Side-chain chemistry of a minibinder for an AbiEi antitoxin

How can a small helical protein grip a surface where arginines and lysines lie among aromatic rings? Charged groups are costly to pull out of water, while rings and long carbon stems offer surfaces to cover, and a binder must accommodate both. Our site belongs to an AbiEi antitoxin, a transcriptional regulator of a type IV toxin-antitoxin system from unclassified Elusimicrobiota.

The target sequence: MSKNRTASEKLFEIAESQQGYFTYKQALSAGYYRDAAHFHAKSGEWLRVKRGIYRLARFPVSERPDLVLWSLWSTDRGGEVQGVYSYQTALAFYEVTDANPAKLHMTVPLKFRKFHSPPKGIVLHRAELKESEIRKQQGYCVTTPLKTLQDMFSAQLMDANEIKLAAKQAVRLGIMTPTEADTVSSLKND

The starting minibinder, 65 residues long: MDPYEGMSRDEAYRLFEKDFTEEFKRRHPGISEEEFQEVLVDQAEWFLYALYFKEPFDLEAFFDE

Co-folded model of the target and the binder:
Amino acid sequence: MSKNRTASEKLFEIAESQQGYFTYKQALSAGYYRDAAHFHAKSGEWLRVKRGIYRLARFPVSERPDLVLWSLWSTDRGGEVQGVYSYQTALAFYEVTDANPAKLHMTVPLKFRKFHSPPKGIVLHRAELKESEIRKQQGYCVTTPLKTLQDMFSAQLMDANEIKLAAKQAVRLGIMTPTEADTVSSLKND
Amino acid sequence: MDPYEGMSRDEAYRLFEKDFTEEFKRRHPGISEEEFQEVLVDQAEWFLYALYFKEPFDLEAFFDE
Repeated sequence: MSKNRTASEKLFEIAESQQGYFTYKQALSAGYYRDAAHFHAKSGEWLRVKRGIYRLARFPVSERPDLVLWSLWSTDRGGEVQGVYSYQTALAFYEVTDANPAKLHMTVPLKFRKFHSPPKGIVLHRAELKESEIRKQQGYCVTTPLKTLQDMFSAQLMDANEIKLAAKQAVRLGIMTPTEADTVSSLKND
Repeated sequence: MDPYEGMSRDEAYRLFEKDFTEEFKRRHPGISEEEFQEVLVDQAEWFLYALYFKEPFDLEAFFDE
């Protein structure tokens, strides 16, 4: 644990892990004073992307800024991201179907709480995910292809034939093993 | 109508904090202080930014969502 890191160094480490984006709360946790954001925004060092969320100007705009930004929205009190993209959003991320959802689907823990309603563009699913069901990206997480297909089947959003086709595509893309594909292809609606 | 007109930055923040705290706790009387402070920090970012850049700020917009 570094004892002598400056606020700027701490913030850079946080932002680097999140494609240059960070929250106001993360800046405070790094040691910045509550008024610091407008000084850095005026200087151009911090670009305010939306209320409470900034990007360090030295980082380029993310390829999928929406995925990073809404992941940051799901941060708990301690600064830990709680949301994991799932369901139709994970399907689109992996390209195993032609899914193109209008909203971002995100799974959060059962105890997850925000006092604002979720934005109109977010659909929350509540479940406890195992570490093995989460695939980490830079600045956000997605359920594994196996868990994604299991979720879609359990929610009756894909039938057994659709699951088999998606699993075959996932194996062709190299994101699912044949054993995992066999597991999810044997699901039944009894 | 700007309820913060003529105030120093510190005076304006304290009025905002008082007004937001009273209204939020009226609507959410069971909130812990820890949870409330988390909400306040998020709203304070918007307020302080608007105050610095002389943009309109509407306290009620938080509660209309």

Every structure and binding effect here is computed, and nothing has been measured. Each candidate is made from the working design, the best sequence so far, and is judged against it.

Problem: Which better describes the candidate carrying E38R and L48M, a stronger binder than the working design or a weaker one?

Solution: A far weaker one, by prediction. Both positions lie in the binder's second helix, where Glu38 forms a salt bridge with target Lys25 and rests against target Arg77, and Leu48 leans on target Arg34. The candidate cannot be placed reliably, so its new contacts are unknown. An arginine facing positive neighbours is plausibly repelled, but we cannot separate its effect from the methionine's. Neither mutation is kept.

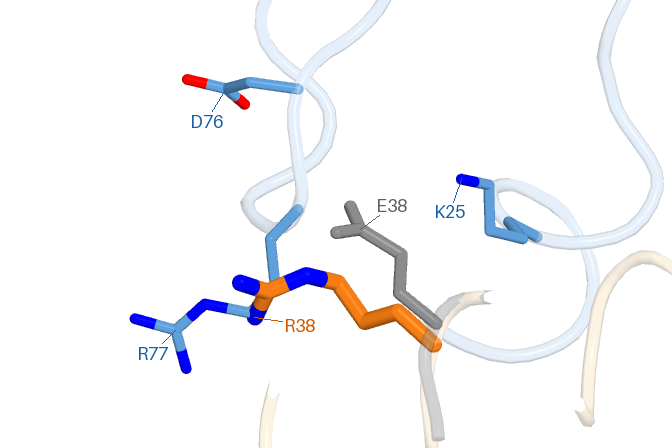
E38R is laid onto the earlier design's pose near target Lys25, Asp76 and Arg77, with the old side chain gray, the new one orange and target residues blue. Throughout, dashed lines are the polar contacts of just the one model drawn; the text follows the consensus of the predictions, so the two can differ.

Problem: What does E34I do to the binder's affinity for the target?

Solution: Nothing meaningful; predicted affinity holds steady. Glu34, in the binder's second helix, only grazes target Arg77, and isoleucine does likewise. So light a contact seems indifferent to whether the side chain is charged or oily. Glu34 stays.

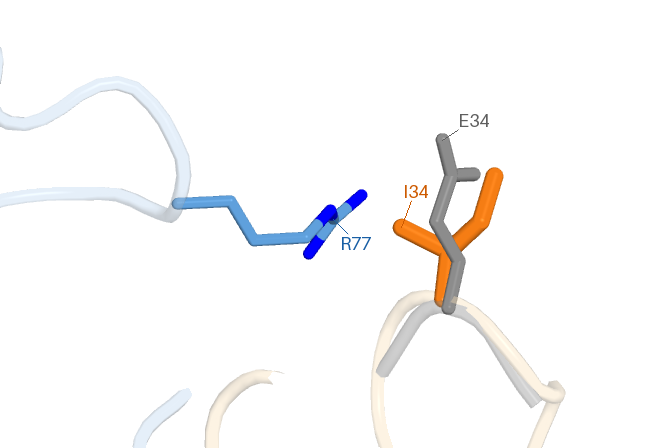
E34I is shown beside target Arg77.

Problem: Should L48Y be avoided?

Solution: Yes, predicted binding drops. Binder Leu48 lies against target Arg34, whose carbon stem can suit a nonpolar partner. With tyrosine, no dependable bound arrangement emerges. Perhaps the larger, stiffer ring fits poorly where leucine sits comfortably, and the working design keeps its leucine.

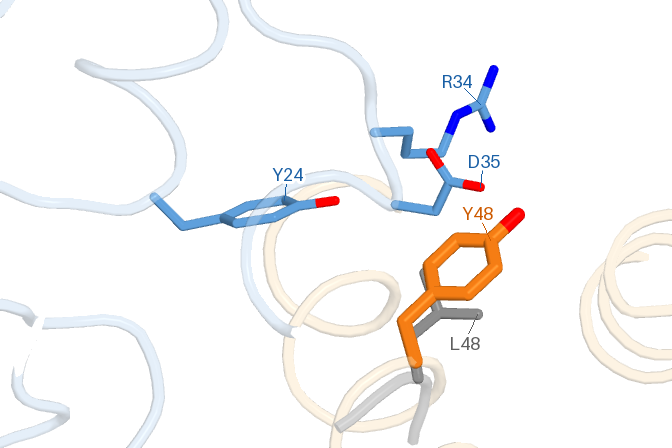
L48Y is shown with target Tyr24, Arg34 and Asp35.

Problem: Is binding better after Y49D, or not?

Solution: It is not; it is computed to be far worse. Tyr49, in the binder's second helix, rests on target Arg48. You might expect aspartate to pair with that arginine, yet the candidate has no trustworthy position on the target. A reasonable inference is that this position needs the reach and breadth of a ring, which a short acid cannot supply. The mutation is dropped.

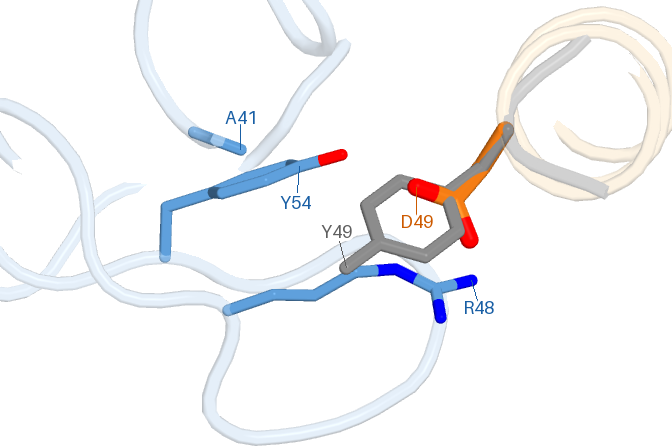
Y49D is laid onto the earlier design's pose near target Ala41, Arg48 and Tyr54.

Problem: Do D42P and E45D together make a stronger binder than the working design, or a weaker one?

Solution: A much weaker one is predicted. In the middle of the second helix, binder Asp42 forms a salt bridge with target Lys25. Binder Glu45 bridges to target Arg48, lies against Tyr24, and hydrogen bonds to Tyr54 and the backbone of Gly52. The candidate's own contacts are uncertain. Proline removes a charge and may distort the helix, while the shorter aspartate may fall short of glutamate's partners. Either could be responsible, and neither is kept.

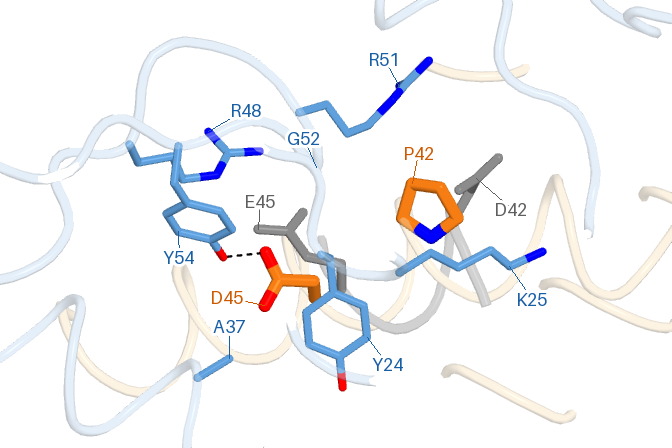
D42P and E45D are shown with target residues including Tyr24, Lys25, Arg48, Gly52 and Tyr54.

Problem: What do E35R and L48F do to affinity?

Solution: They lower it in the calculation. Binder Glu35, also in the second helix, just brushes target Phe115, while Leu48 meets target Arg34. Neither replacement can be located with confidence. The result echoes the earlier ring at position 48, but added positive charge near a basic surface could also hurt. The working design is unchanged.

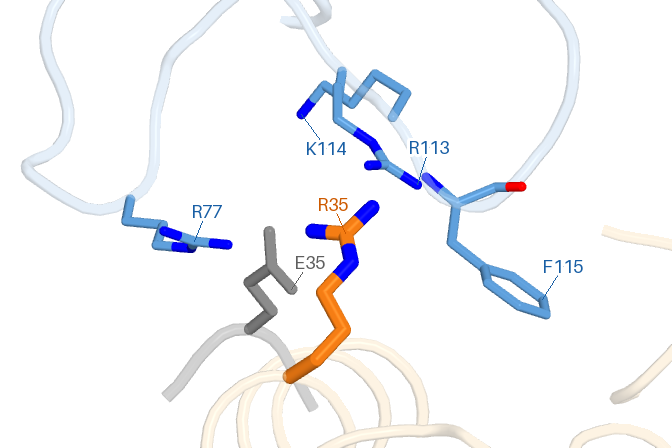
E35R is shown with target Arg77, Arg113, Lys114 and Phe115.

Problem: Should we avoid D42F?

Solution: Yes, modelled binding falls steeply. Phenylalanine cannot reproduce the salt bridge from binder Asp42 to target Lys25, and no convincing complex results. This time the mutation stands alone and is no helix breaker, which suggests that the small acid itself matters. Asp42 stays.

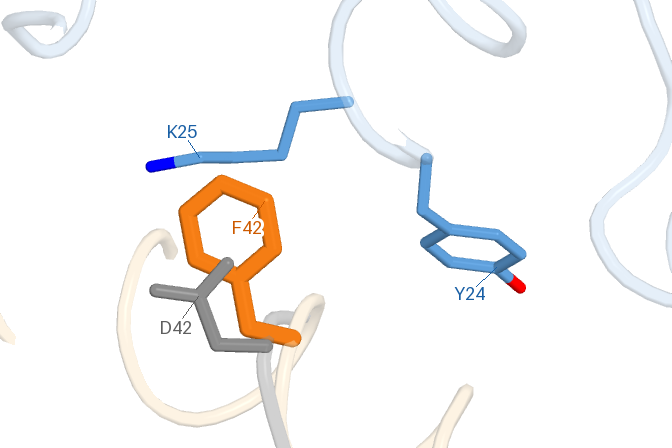
D42F is laid onto the earlier design's pose beside target Tyr24 and Lys25.

Problem: Is binding better after D42K, or not?

Solution: No, it is predicted to be far worse. The binder's acid opposite target Lys25 becomes a positive side chain, and again the bound arrangement is unresolved. Repulsion may contribute, but uncharged phenylalanine also fares very badly, so the simplest shared explanation is loss of the aspartate and its salt bridge. The lysine is discarded.

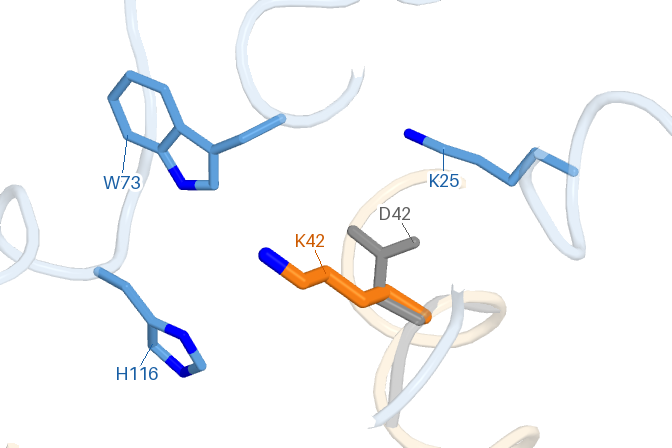
D42K is laid onto the earlier design's pose with target Lys25, Trp73 and His116.

Problem: Which better describes the E38D candidate, a stronger binder or a weaker one?

Solution: A stronger one, by prediction. Binder Asp38 pairs with target Lys25 and touches target Arg77, just as glutamate does, so the contacts do not explain the gain. A side chain shorter by one carbon may give up less freedom on binding, though that is conjecture. E38D enters the working design.

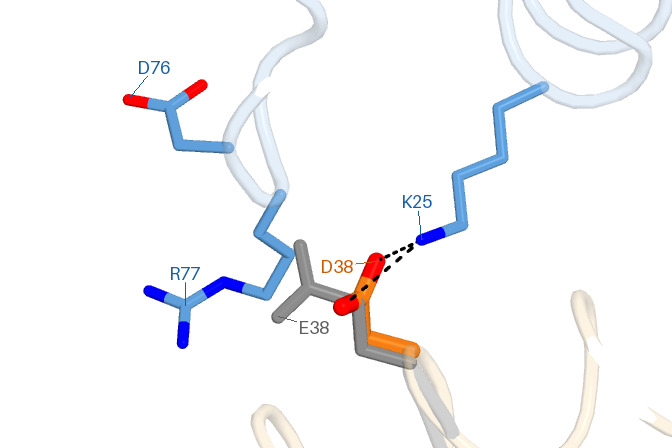
E38D is shown with target Lys25, Asp76 and Arg77.

Problem: What do Y13A and D38E do to the binder's affinity?

Solution: They lower the expected affinity. Tyr13, in the binder's first helix, lies against target Arg34, whereas alanine finds no lasting partner. The restored Glu38 still touches target Arg77, but now makes its salt bridge there instead of with Lys25. Elsewhere, binder Glu35 leaves target Phe115 and binder Val41 leaves target Lys25, although binder Glu65 gains a bridge to target Arg51. Because the candidate also undoes a favorable mutation, we cannot tell what losing the tyrosine costs. Tyr13 and Asp38 both stay.

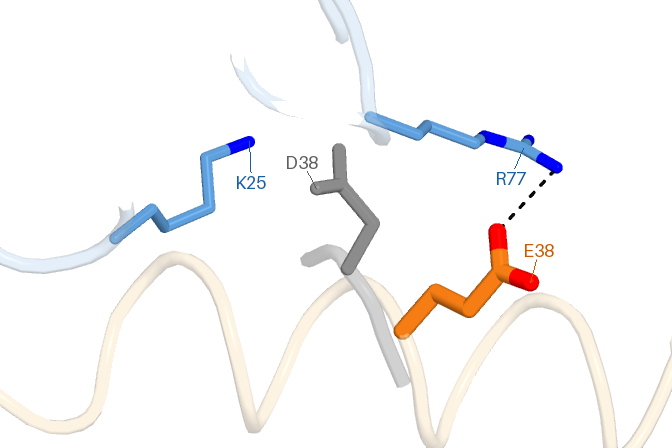
D38E is shown with target Lys25 and Arg77.

Problem: Should Y49W be avoided?

Solution: No, it boosts predicted binding. Where binder Tyr49 rests on target Arg48, tryptophan also reaches target Ala41 and Tyr54. Farther away, target Phe115 gains contact with binder Phe62 and loses it with binder Ile31 and Glu35. The broader ring probably covers its patch more fully, a reading that also fits the large loss with aspartate. Trp49 joins Asp38 in the working design.

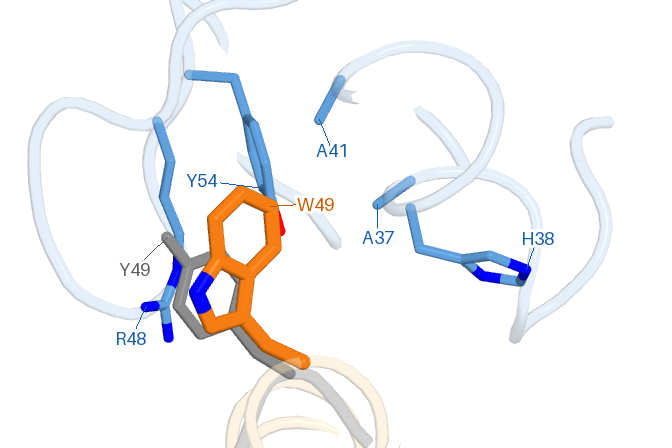
Y49W is shown with target Ala37, His38, Ala41, Arg48 and Tyr54.

Problem: Is binding better after I31Y and F53D, or not?

Solution: Better, yes, as computed. In the loop before the binder's second helix, Ile31 has no persistent target contact, but tyrosine reaches target Arg113 and Phe115. Within that helix, Phe53 lies against target His38, Ala41 and Lys42; aspartate instead hydrogen bonds to His38 and forms a salt bridge with Lys42. Nearby, binder Trp49 trades packing against target Tyr54 for a hydrogen bond, and binder Tyr52 takes over from Leu48 in touching target Asp35. The added ring, the new polar pairing or both may supply the gain. Both mutations are carried forward.

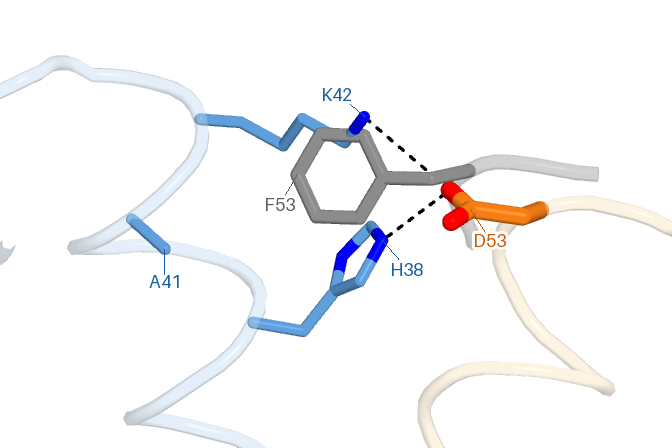
F53D is shown with target His38, Ala41 and Lys42.

Problem: Is the Y31K candidate a stronger binder than the working design, or a weaker one?

Solution: Neither; it is predicted to bind about equally. Lysine in the binder's loop keeps the contact with target Phe115, but puts a like charge near target Arg113, where tyrosine packs. Perhaps water softens the repulsion. The ring appears dispensable, which hints, without proving, that Asp53 matters more in the preceding pair. Tyr31 stays.

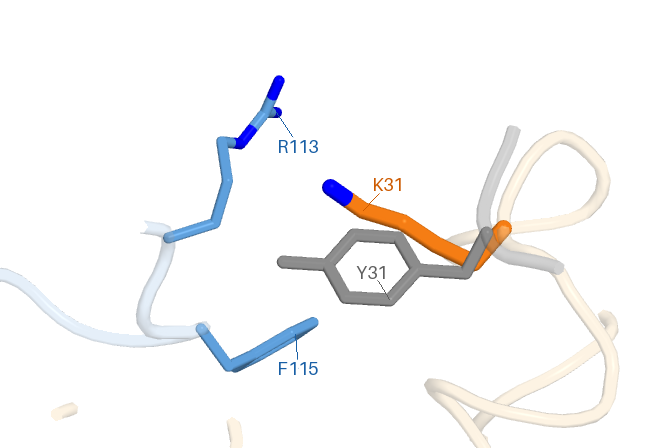
Y31K is shown with target Arg113 and Phe115.

Problem: What does Y52Q do to affinity?

Solution: It lowers the modelled affinity. Tyr52, late in the binder's second helix, lies against target Asp35 and His38. Glutamine still touches His38 and adds a hydrogen bond to it, but gives up Asp35, which now pairs with binder Arg9. Meanwhile binder Asp53 loses its links to target His38 and Lys42, and binder Glu65 its bridge to target Arg51. The ring may help hold its neighbour in place, so a new hydrogen bond need not be a net gain. Tyr52 is retained.

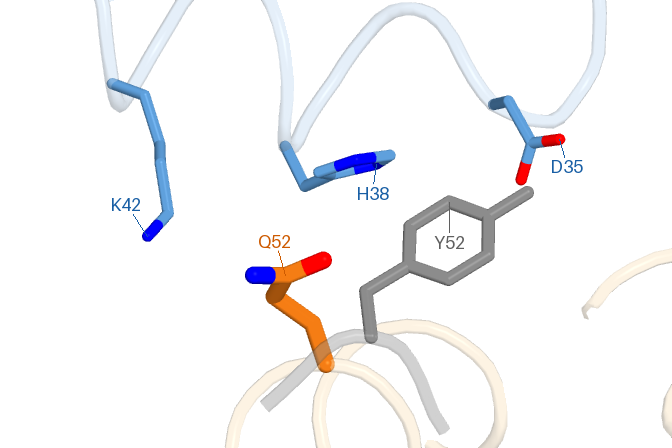
Y52Q is shown with target Asp35, His38 and Lys42.

Problem: Should E65R be avoided?

Solution: Not necessarily; the prediction is neutral. At the binder's C terminus, Glu65 forms a salt bridge with target Arg51 and touches target His116. Arginine keeps the histidine contact while bringing a like charge close to Arg51. A mobile, hydrated chain end plausibly makes either pairing count for little. With no gain, Glu65 stays.

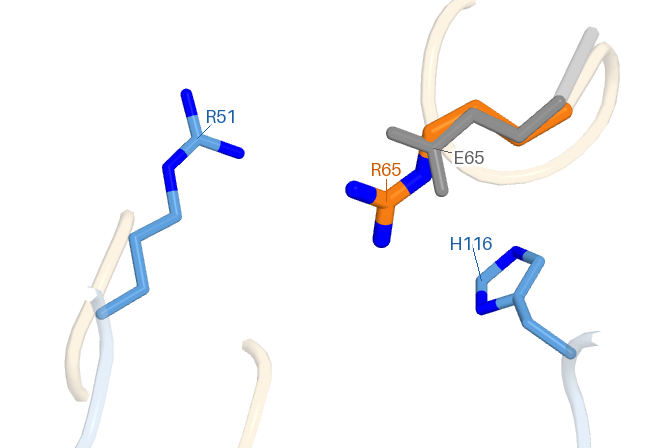
E65R is shown with target Arg51 and His116.

The best design overall carries I31Y, E38D, Y49W and F53D. It is predicted to bind far better than the start, and its interface is modelled with confidence.

Its sequence: MDPYEGMSRDEAYRLFEKDFTEEFKRRHPGYSEEEFQDVLVDQAEWFLWALYDKEPFDLEAFFDE

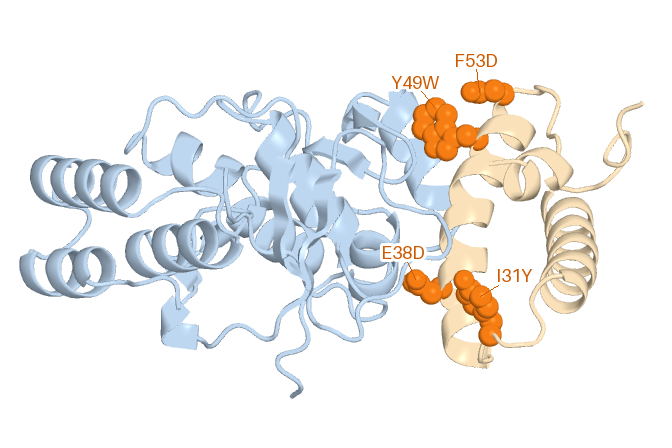
The whole final complex is shown with the target pale blue, the binder pale orange and the side chains that differ from the start as orange spheres.

What, then, does this target want? The predictions favor a second helix that presents acids to the target's positive side chains. Binder Asp38 and Asp42 meet target Lys25, with aspartate preferred over glutamate at 38. Binder Glu45 joins target Arg48, Gly52 and Tyr54, and binder Asp53 joins target His38 and Lys42, though neither position is tested alone.

Among those acids, the predictions favor well-fitted packing groups: leucine at 48 against target Arg34, broad tryptophan at 49 against target His38, Ala41 and Arg48, and tyrosine at 52 against target Asp35 and His38. Binder Phe24, His28, Tyr31 and Phe62 gather around target Phe115. Binder positions 31, 34 and 65 tolerate the single replacements tried, so a visible contact is not always an important one.

The predictions argue against replacing Asp42, putting a ring at 48, or exchanging the rings at 49 and 52 for smaller polar groups. Arginine at 35 or 38, proline at 42 and a shortened acid at 45 are also suspect, although that evidence comes only from paired mutations.